Designing a nanobody against flagellar biosynthesis protein FliA

How does a binder grip a surface that is partly oily and partly polar? The site on FliA, a flagellar biosynthesis protein from Eubacteriales, is a mostly helical patch where leucines, tyrosines and a tryptophan lie among glutamines, asparagines and charged residues. Covering the nonpolar groups releases water favorably, but any polar group buried along with them needs a new hydrogen-bond partner.

The target sequence, which may be one domain of the protein, is: MLPVWLLLMLNGLFVSLRLTGGEGSFPRPLKAEEERACLEAMAAGDPEARDRLIEHNLRLVAHIVKKYYTPNGDQDDLISIGTIGLIKGITTFKSDKQVRLATYASRCIENAILSQQTFYLSMWLIAPT

The starting nanobody is: QVQLQESGGGLVQAGGSLRLSCAASGITVRKNVAAWYRQTPGKQRERIAIINGLGNTTYVDSVKGRFTISRDDAKNTMYLQMNSLIPEDTAVYYCNLANVFARPPLEFWGRGTQVTVSS

Modelled complex:
């Protein structure tokens, strides 16, 4: 189950995307030194560091899920799926792999969306027989 | 503007091989469900191969083991490698991209390419 603060942030993301059509009101990405410090603190077990990493990467979720928007699609579902992908990306990131967090998290966000695509494809293949 | 352009069709003898290509512009192949269909005169268009955004593939039994769908994300192009062709494979082959997040799913089609397999 998602924590309450994340549900509130997701509601804000939904409203921002619907009203403004963009992600401009979300916190800007962390600077490289700030990101490194948060990653170290998260590895040491600080849940506030994890939450800060999530909060400061919500623009990345919005950016990626917009590539899948359709006029009749469920945008809120895509945002929720993408946020789950972000959380997985942040919590599984290994800084010693010489890849930036944003690059790795982007892959995780998109993989979450594409896994949901597999579910919808299965429903579509069954329905139009 | 979305465009899908098939190429690589033609005449081939039974037992031979062909590789079909479908170049896309205005739409990203990896972000969509990509498929090959074929149609013979008097029959409905048949979906024969699918590749999803994760790279997972599915085939109908009549082509499994002989046909391979793939894509090259850098070229935004999908392919159908057809081996061990038989005369029953003679058809017009269509590429298809589908956005399954839309309701109903939003599909884009190529113009088709003729494949003819002679005995």
């Amino acid at each position: 189950m998602l924590p309450v603060w994340l549900l509130l942030m997701l509601n804000g993301l939904f409203v921002s995307l619907r009203l403004t059509g963009g992600e401009g009101s979300f916190p800007r990405p962390l600077k490289a030194e700030e990101e490194r410090a948060c990653l170290e603190a998260m590895a040491a077990g600080d849940p506030e560091a994890r939450d800060r990493l999530i909060e400061h990467n919500l623009r990345l979720v919005a950016h990626i899920v917009k590539k899948y928007y359709t006029p009749n699609g469920d945008q809120d579902d895509l945002i929720s799926i993408g946020t789950i992908g972000l959380i997985k990306g942040i919590t599984t990131f290994k800084s010693d792999k010489q890849v930036r967090l944003a690059t790795y998290a982007s892959r995780c966000i998109e993989n979450a969306i594409l896994s949901q695509q597999t579910f919808y494809l299965s429903m579509w293949l069954i329905a139009p027989t | 503007q979305v465009q899908l352009q098939e190429s690589g069709g033609g005449l081939v003898q039974a037992g031979g091989s062909l590789r079909l290509s479908c170049a896309a512009s205005g739409i990203t192949v990896r972000k969509n469900v990509a498929a090959w269909y074929r149609q013979t005169p008097g029959k409905q268009r048949e979906r024969i191969a699918i590749i999803n955004g994760l790279g997972n593939t599915t085939y109908v039994d009549s082509v499994k083991g002989r046909f391979t769908i793939s894509r090259d994300d850098a070229k935004n192009t999908m392919y159908l490698q057809m081996n061990s062709l038989i005369p029953e494979d003679t058809a017009v082959y269509y590429c298809n991209l589908a956005n399954v997040f839309a309701r109903p799913p939003l599909e884009f089609w190529g113009r088709g390419t003729q494949v003819t397999v002679s005995s």

Every structure and binding outcome described here is a computed prediction, not a measurement. Residues are numbered sequentially along each chain, not by an antibody scheme, and the nanobody's binding loops are called CDR1, CDR2 and CDR3. Each design makes one substitution in the parent, the best nanobody so far.

1. What happens on changing glycine 53 to methionine in CDR2? Result: The substitution is predicted to diminish binding greatly. In the parent, the backbone of Gly53 hydrogen-bonds to the target's Gln117, whereas the variant yields no reliable model of the complex. Glycine takes little room and allows unusual backbone angles, and either property may matter here.

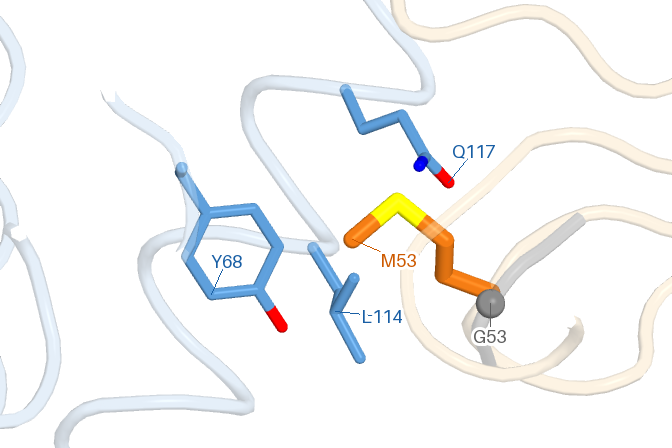
Glycine 53 to methionine, overlaid on the parent's pose, with the old residue gray, the new side chain orange and target residues Tyr68, Leu114 and Gln117 blue. Each close-up shows one of several predicted models, with close polar atoms joined by dashes; the description keeps to bonds found in a majority of the models.

2. How does the nanobody respond to changing arginine 103 to histidine in CDR3? Result: Histidine is predicted to diminish binding. Arg103 only grazes the target's Asn72 and Tyr120, while His103 forms a hydrogen bond with Asn72, backbone to backbone, and rests against the neighboring Gly73. These added contacts do not explain the decline.

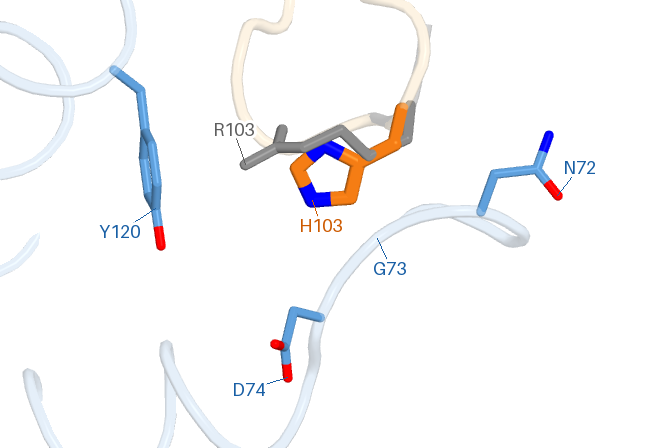
Arginine 103 to histidine, beside target residues Asn72, Gly73, Asp74 and Tyr120.

3. What follows from changing alanine 98 to tryptophan in CDR3? Result: Predicted binding diminishes sharply. The methyl group of Ala98 lies against the target's Trp124, and with tryptophan in its place the nanobody cannot be positioned with confidence. Two aromatic rings can stack, but this spot probably lacks room for a second one.

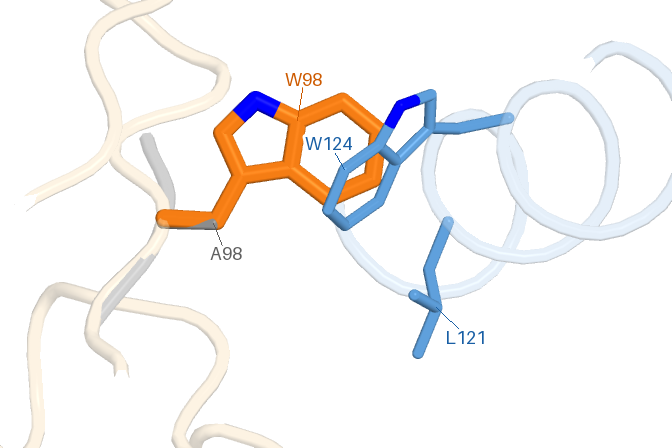
Alanine 98 to tryptophan, overlaid on the parent's pose near target residues Leu121 and Trp124.

4. What is the effect of changing phenylalanine 101 to methionine in CDR3? Result: This design is predicted to diminish binding by a wide margin. Phe101 nestles among the target's Tyr68, Leu78, Ile113, Gln116, Gln117 and Tyr120, and the variant has no dependable pose. Methionine is also hydrophobic, so the pocket seems to need the breadth and rigidity of a ring.

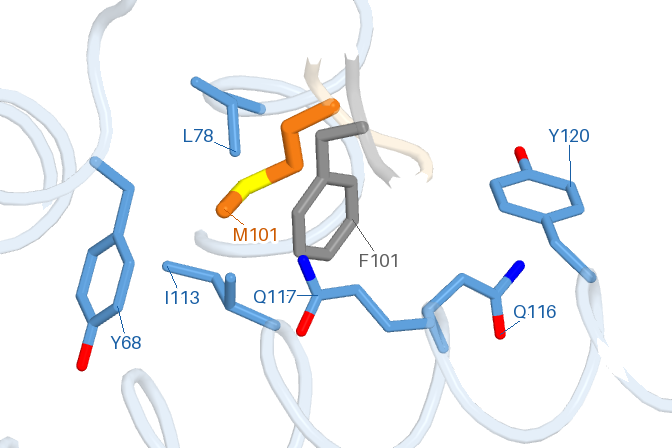
Phenylalanine 101 to methionine, among target residues Tyr68, Leu78, Ile113, Gln116, Gln117 and Tyr120.

5. One position along, what comes of changing alanine 102 to isoleucine? Result: Binding is predicted to diminish. Ala102 sits against Thr70 in a target loop, whereas Ile102 loses that contact and only brushes the target's Trp124. The larger, branched side chain may not fit where the methyl group does.

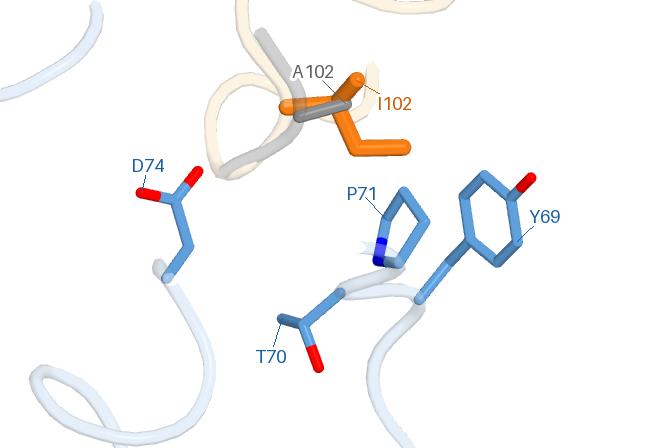
Alanine 102 to isoleucine, with target residues Tyr69, Thr70, Pro71 and Asp74.

6. Back in CDR2, what about changing glycine 53 to asparagine? Result: Asparagine is predicted to diminish binding severely. No trustworthy complex emerges, so the fate of the backbone hydrogen bond to the target's Gln117 is unknown. Since polar and nonpolar replacements both fare badly, the likely difficulty is having a side chain here at all.

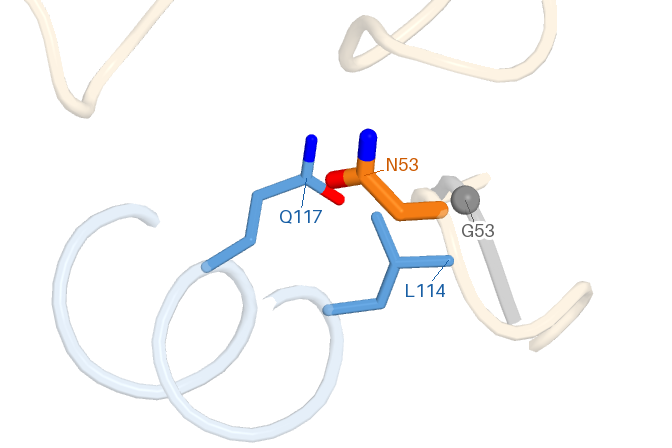
Glycine 53 to asparagine, overlaid on the parent's pose beside target residues Leu114 and Gln117.

7. What does changing arginine 103 to isoleucine do? Result: It is predicted to diminish binding. Arginine's glancing contacts with the target's Asn72 and Tyr120 give way to a hydrogen bond between the backbones of Ile103 and Asn72. Elsewhere, the nanobody's Val33 parts from the target's Leu121. That loss may contribute, although histidine lowers predicted binding without it.

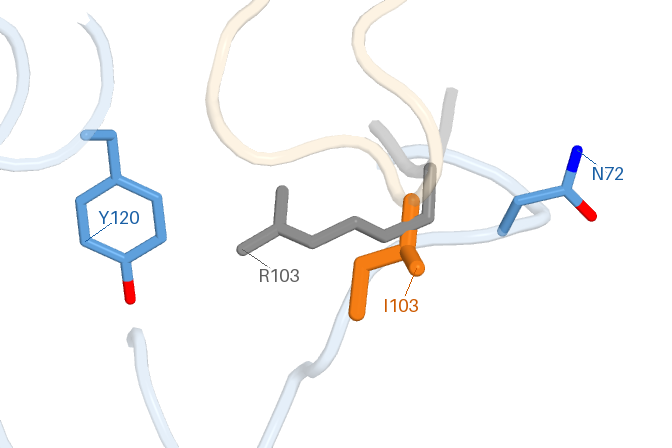
Arginine 103 to isoleucine, near target residues Asn72 and Tyr120.

8. How does a design fare that changes proline 105 to phenylalanine in CDR3? Result: Modelled binding diminishes greatly. The ring of Pro105 leans on the target's Trp124, while the variant's placement is uncertain. Phenylalanine adds bulk and removes proline's restraint on the backbone, and either could unsettle the loop.

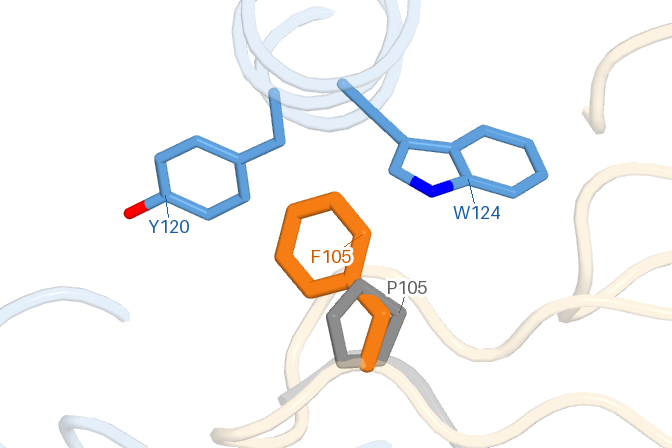
Proline 105 to phenylalanine, with target residues Tyr120 and Trp124.

9. What if the substitution is proline 105 to glycine? Result: Glycine is predicted to diminish binding, though less than phenylalanine does. The parent's contact with the target's Trp124 fades to a light touch. Glycine offers little surface and makes a loop more flexible, which suggests that proline supplies both packing and shape.

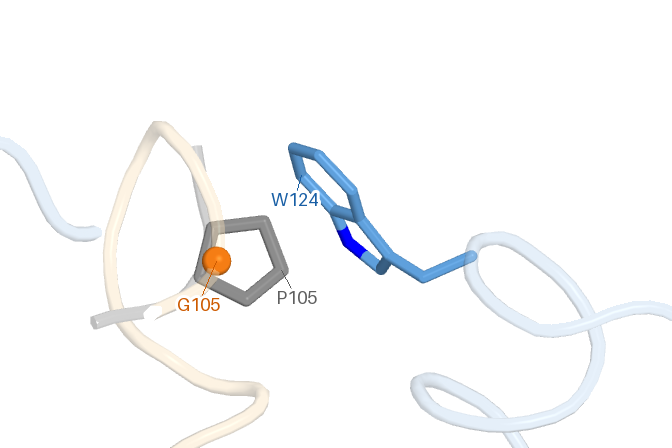
Proline 105 to glycine, next to target residue Trp124.

10. What is the outcome of changing valine 100 to isoleucine in CDR3? Result: The substitution is predicted to diminish binding sharply. Val100 fits against the target's Gln117, Tyr120 and Trp124, and the isoleucine variant gives no convincing pose. The side chains differ by just one methylene group, so the fit against this helix appears to be very tight.

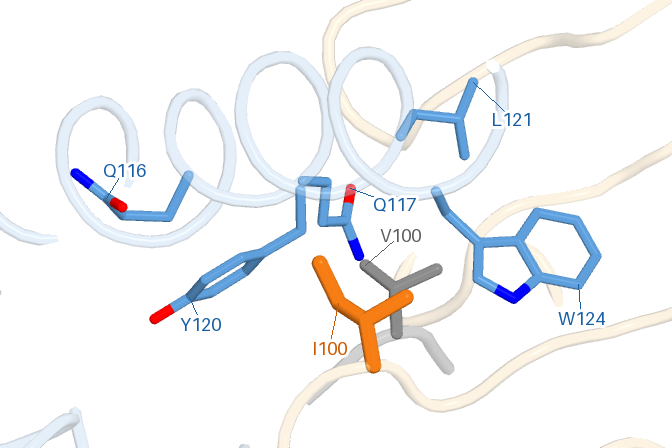
Valine 100 to isoleucine, with target residues Gln116, Gln117, Tyr120, Leu121 and Trp124.

11. What happens on changing asparagine 52 to aspartate in CDR2? Result: Aspartate is predicted to boost binding, and this design becomes the parent. Both residues hydrogen-bond to the target's Thr118. Meanwhile, the nanobody's Leu54 loses contact with the target's Asn111, and its Ala102 with the target's Thr70. A charged carboxylate may accept a stronger hydrogen bond than an amide does, but the contacts alone do not account for the gain.

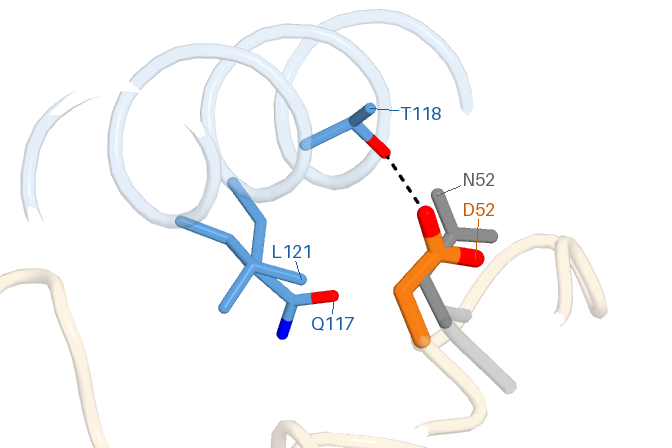
Asparagine 52 to aspartate, beside target residues Gln117, Thr118 and Leu121.

12. With Asp52 in place, what follows from changing leucine 54 to asparagine in CDR2? Result: Predicted binding diminishes greatly. Leu54 lies against the target's Leu114 and Ser115. Asn54 touches the target's Asn111 and Leu114 and hydrogen-bonds to Ser115 and the Asn111 backbone. Farther off, the nanobody's Arg103 gains a salt bridge to the target's Asp77, while its Phe101 loses contact with the target's Gln116. The new hydrogen bonds probably just replace bonds to water, without making up for leucine's nonpolar surface.

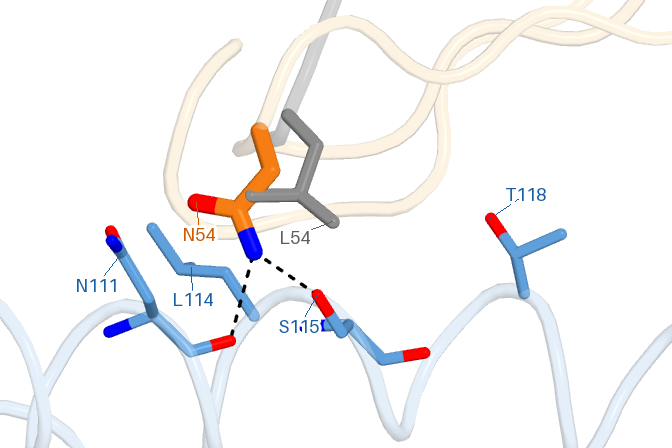
Leucine 54 to asparagine, with target residues Asn111, Leu114, Ser115 and Thr118.

13. What does changing proline 105 to aspartate bring? Result: It is predicted to diminish binding severely. Proline rests on the target's Trp124, but the variant cannot be placed reliably. A carboxylate is a poor partner for an aromatic face, and aspartate, like phenylalanine and glycine, lacks the backbone ring that presumably steadies this loop.

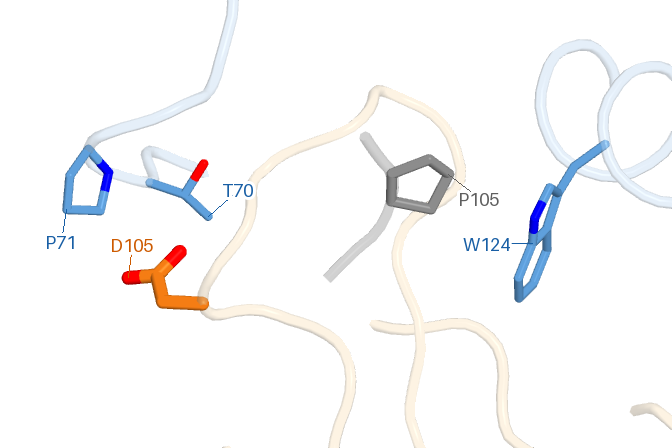
Proline 105 to aspartate, overlaid on the parent's pose near target residues Thr70, Pro71 and Trp124.

14. How does the interface respond to changing leucine 54 to serine? Result: Serine is predicted to diminish binding greatly. It still touches the target's Leu114 and Ser115 and adds hydrogen bonds to the backbone of Asn111 and Ser115. Elsewhere, the nanobody's Val100 meets the target's Leu121, and its Arg103 meets the target's Asn72 and Trp124. However, its Lys31, Val33 and Arg47 let go of the target's Lys67, Leu121 and Leu125, respectively. As with asparagine, polar bonds seem a poor exchange for hydrophobic cover over the target's Leu114.

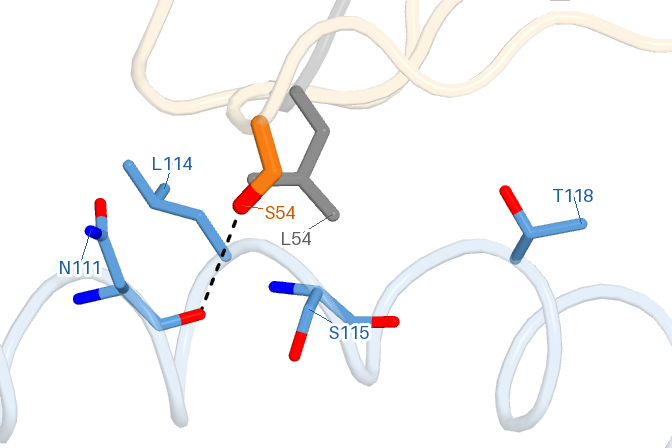
Leucine 54 to serine, with target residues Asn111, Leu114, Ser115 and Thr118.

15. What comes of changing arginine 103 to tyrosine? Result: Predicted binding is essentially unchanged, and the parent is kept. In this parent, Arg103 shares a backbone hydrogen bond with the target's Asn72. Tyr103 only skims that residue, while the nanobody's Ile50 gains contact with the target's Leu121. These changes may offset each other, and a positive charge at position 103 appears dispensable in this setting.

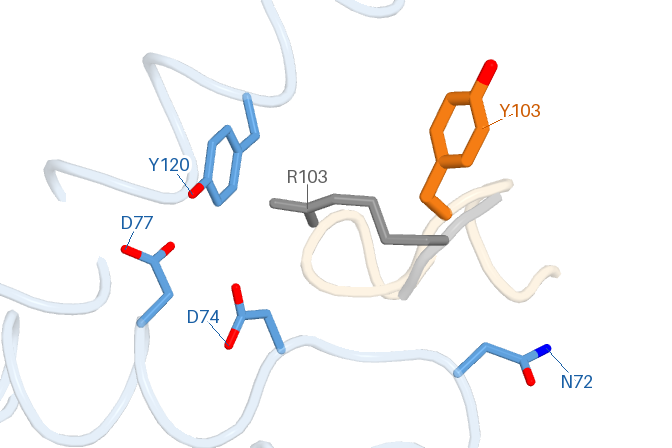
Arginine 103 to tyrosine, near target residues Asn72, Asp74, Asp77 and Tyr120.

16. In CDR1, what is the effect of changing lysine 31 to tyrosine? Result: The substitution is predicted to boost binding, and it joins Asp52 in a new parent. Like lysine, Tyr31 lies against the target's Lys67 and Tyr68 and hydrogen-bonds through its backbone to the target's Gln117. The nanobody's Asn99 also gains a hydrogen bond to the Tyr68 backbone. The ring plausibly offers a broader packing surface while removing a positive charge from beside the target's lysine.

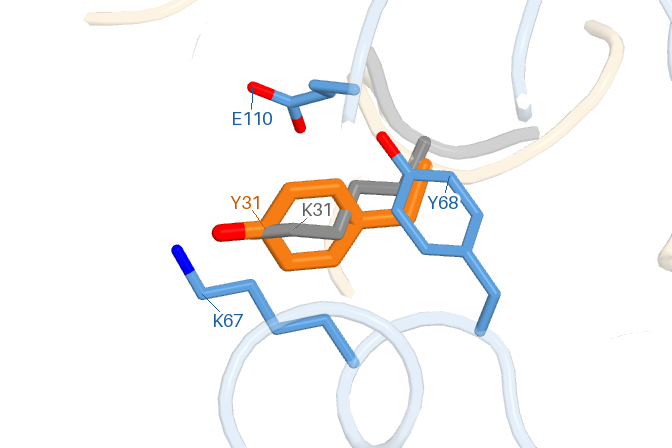
Lysine 31 to tyrosine, with target residues Lys67, Tyr68 and Glu110.

17. What happens on changing phenylalanine 101 to serine? Result: Binding is predicted to diminish sharply, so the parent stays. Ser101 reaches only the target's Tyr120, giving up Tyr68, Leu78, Ile113, Gln116 and Gln117, and the nanobody's Asn99 loses its bond to the Tyr68 backbone. The nanobody's Val100 does gain contact with the target's Leu121, and its Arg103 forms a salt bridge and a hydrogen bond with the target's Asp77 and Tyr120, respectively. These gains apparently cannot repay the vacated pocket.

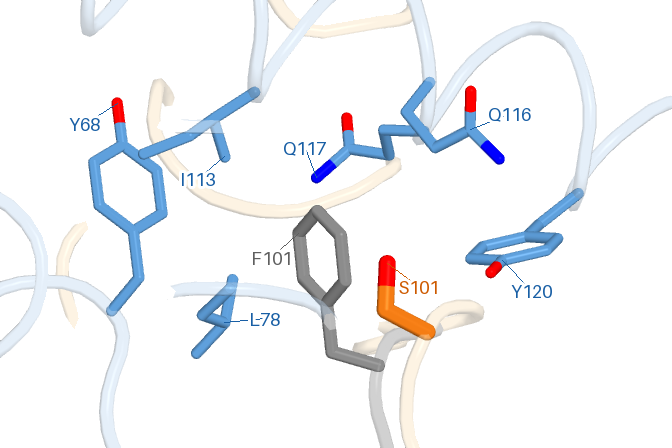
Phenylalanine 101 to serine, among target residues Tyr68, Leu78, Ile113, Gln116, Gln117 and Tyr120.

The best design overall combines asparagine 52 to aspartate with lysine 31 to tyrosine. Together they are predicted to boost binding greatly over the starting nanobody, and the interface is modelled with confidence.

Its sequence is: QVQLQESGGGLVQAGGSLRLSCAASGITVRYNVAAWYRQTPGKQRERIAIIDGLGNTTYVDSVKGRFTISRDDAKNTMYLQMNSLIPEDTAVYYCNLANVFARPPLEFWGRGTQVTVSS

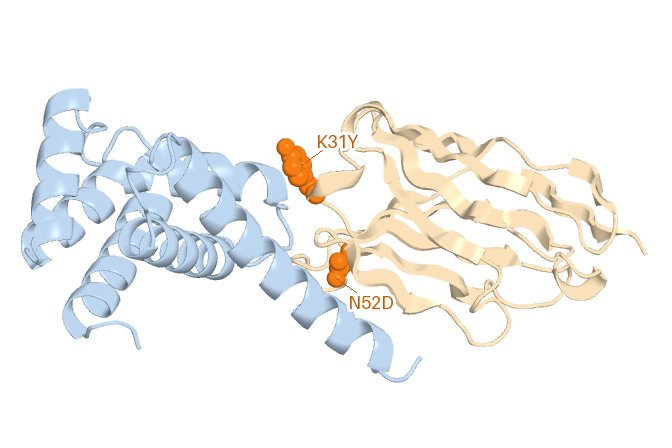
The whole final complex, with the target pale blue, the nanobody pale orange and its substituted side chains, Tyr31 and Asp52, as orange spheres.

What, then, does this target want from a binder? The predictions favor a closely fitted, nonpolar core in CDR3. The ring of Phe101 fills the pocket lined by the target's Tyr68, Leu78, Ile113 and Tyr120, while the compact Ala98, Val100 and Pro105 gather around the target's Trp124. In CDR2 they favor aspartate at 52 to hydrogen-bond with the target's Thr118, glycine at 53 to bring the backbone to its Gln117, and leucine at 54 to cover its Leu114. In CDR1, tyrosine at 31 is preferred to lysine beside the target's Lys67 and Tyr68. The nanobody's position 103 accepts arginine or tyrosine, with histidine and isoleucine less favored.

The predictions argue against adding bulk at nanobody positions 53, 98, 100 and 102, replacing Pro105, giving up the ring at 101, or putting a small polar residue at 54. At this site, extra hydrogen bonds and salt bridges are not predicted to compensate for losing a well-fitted hydrophobic side chain.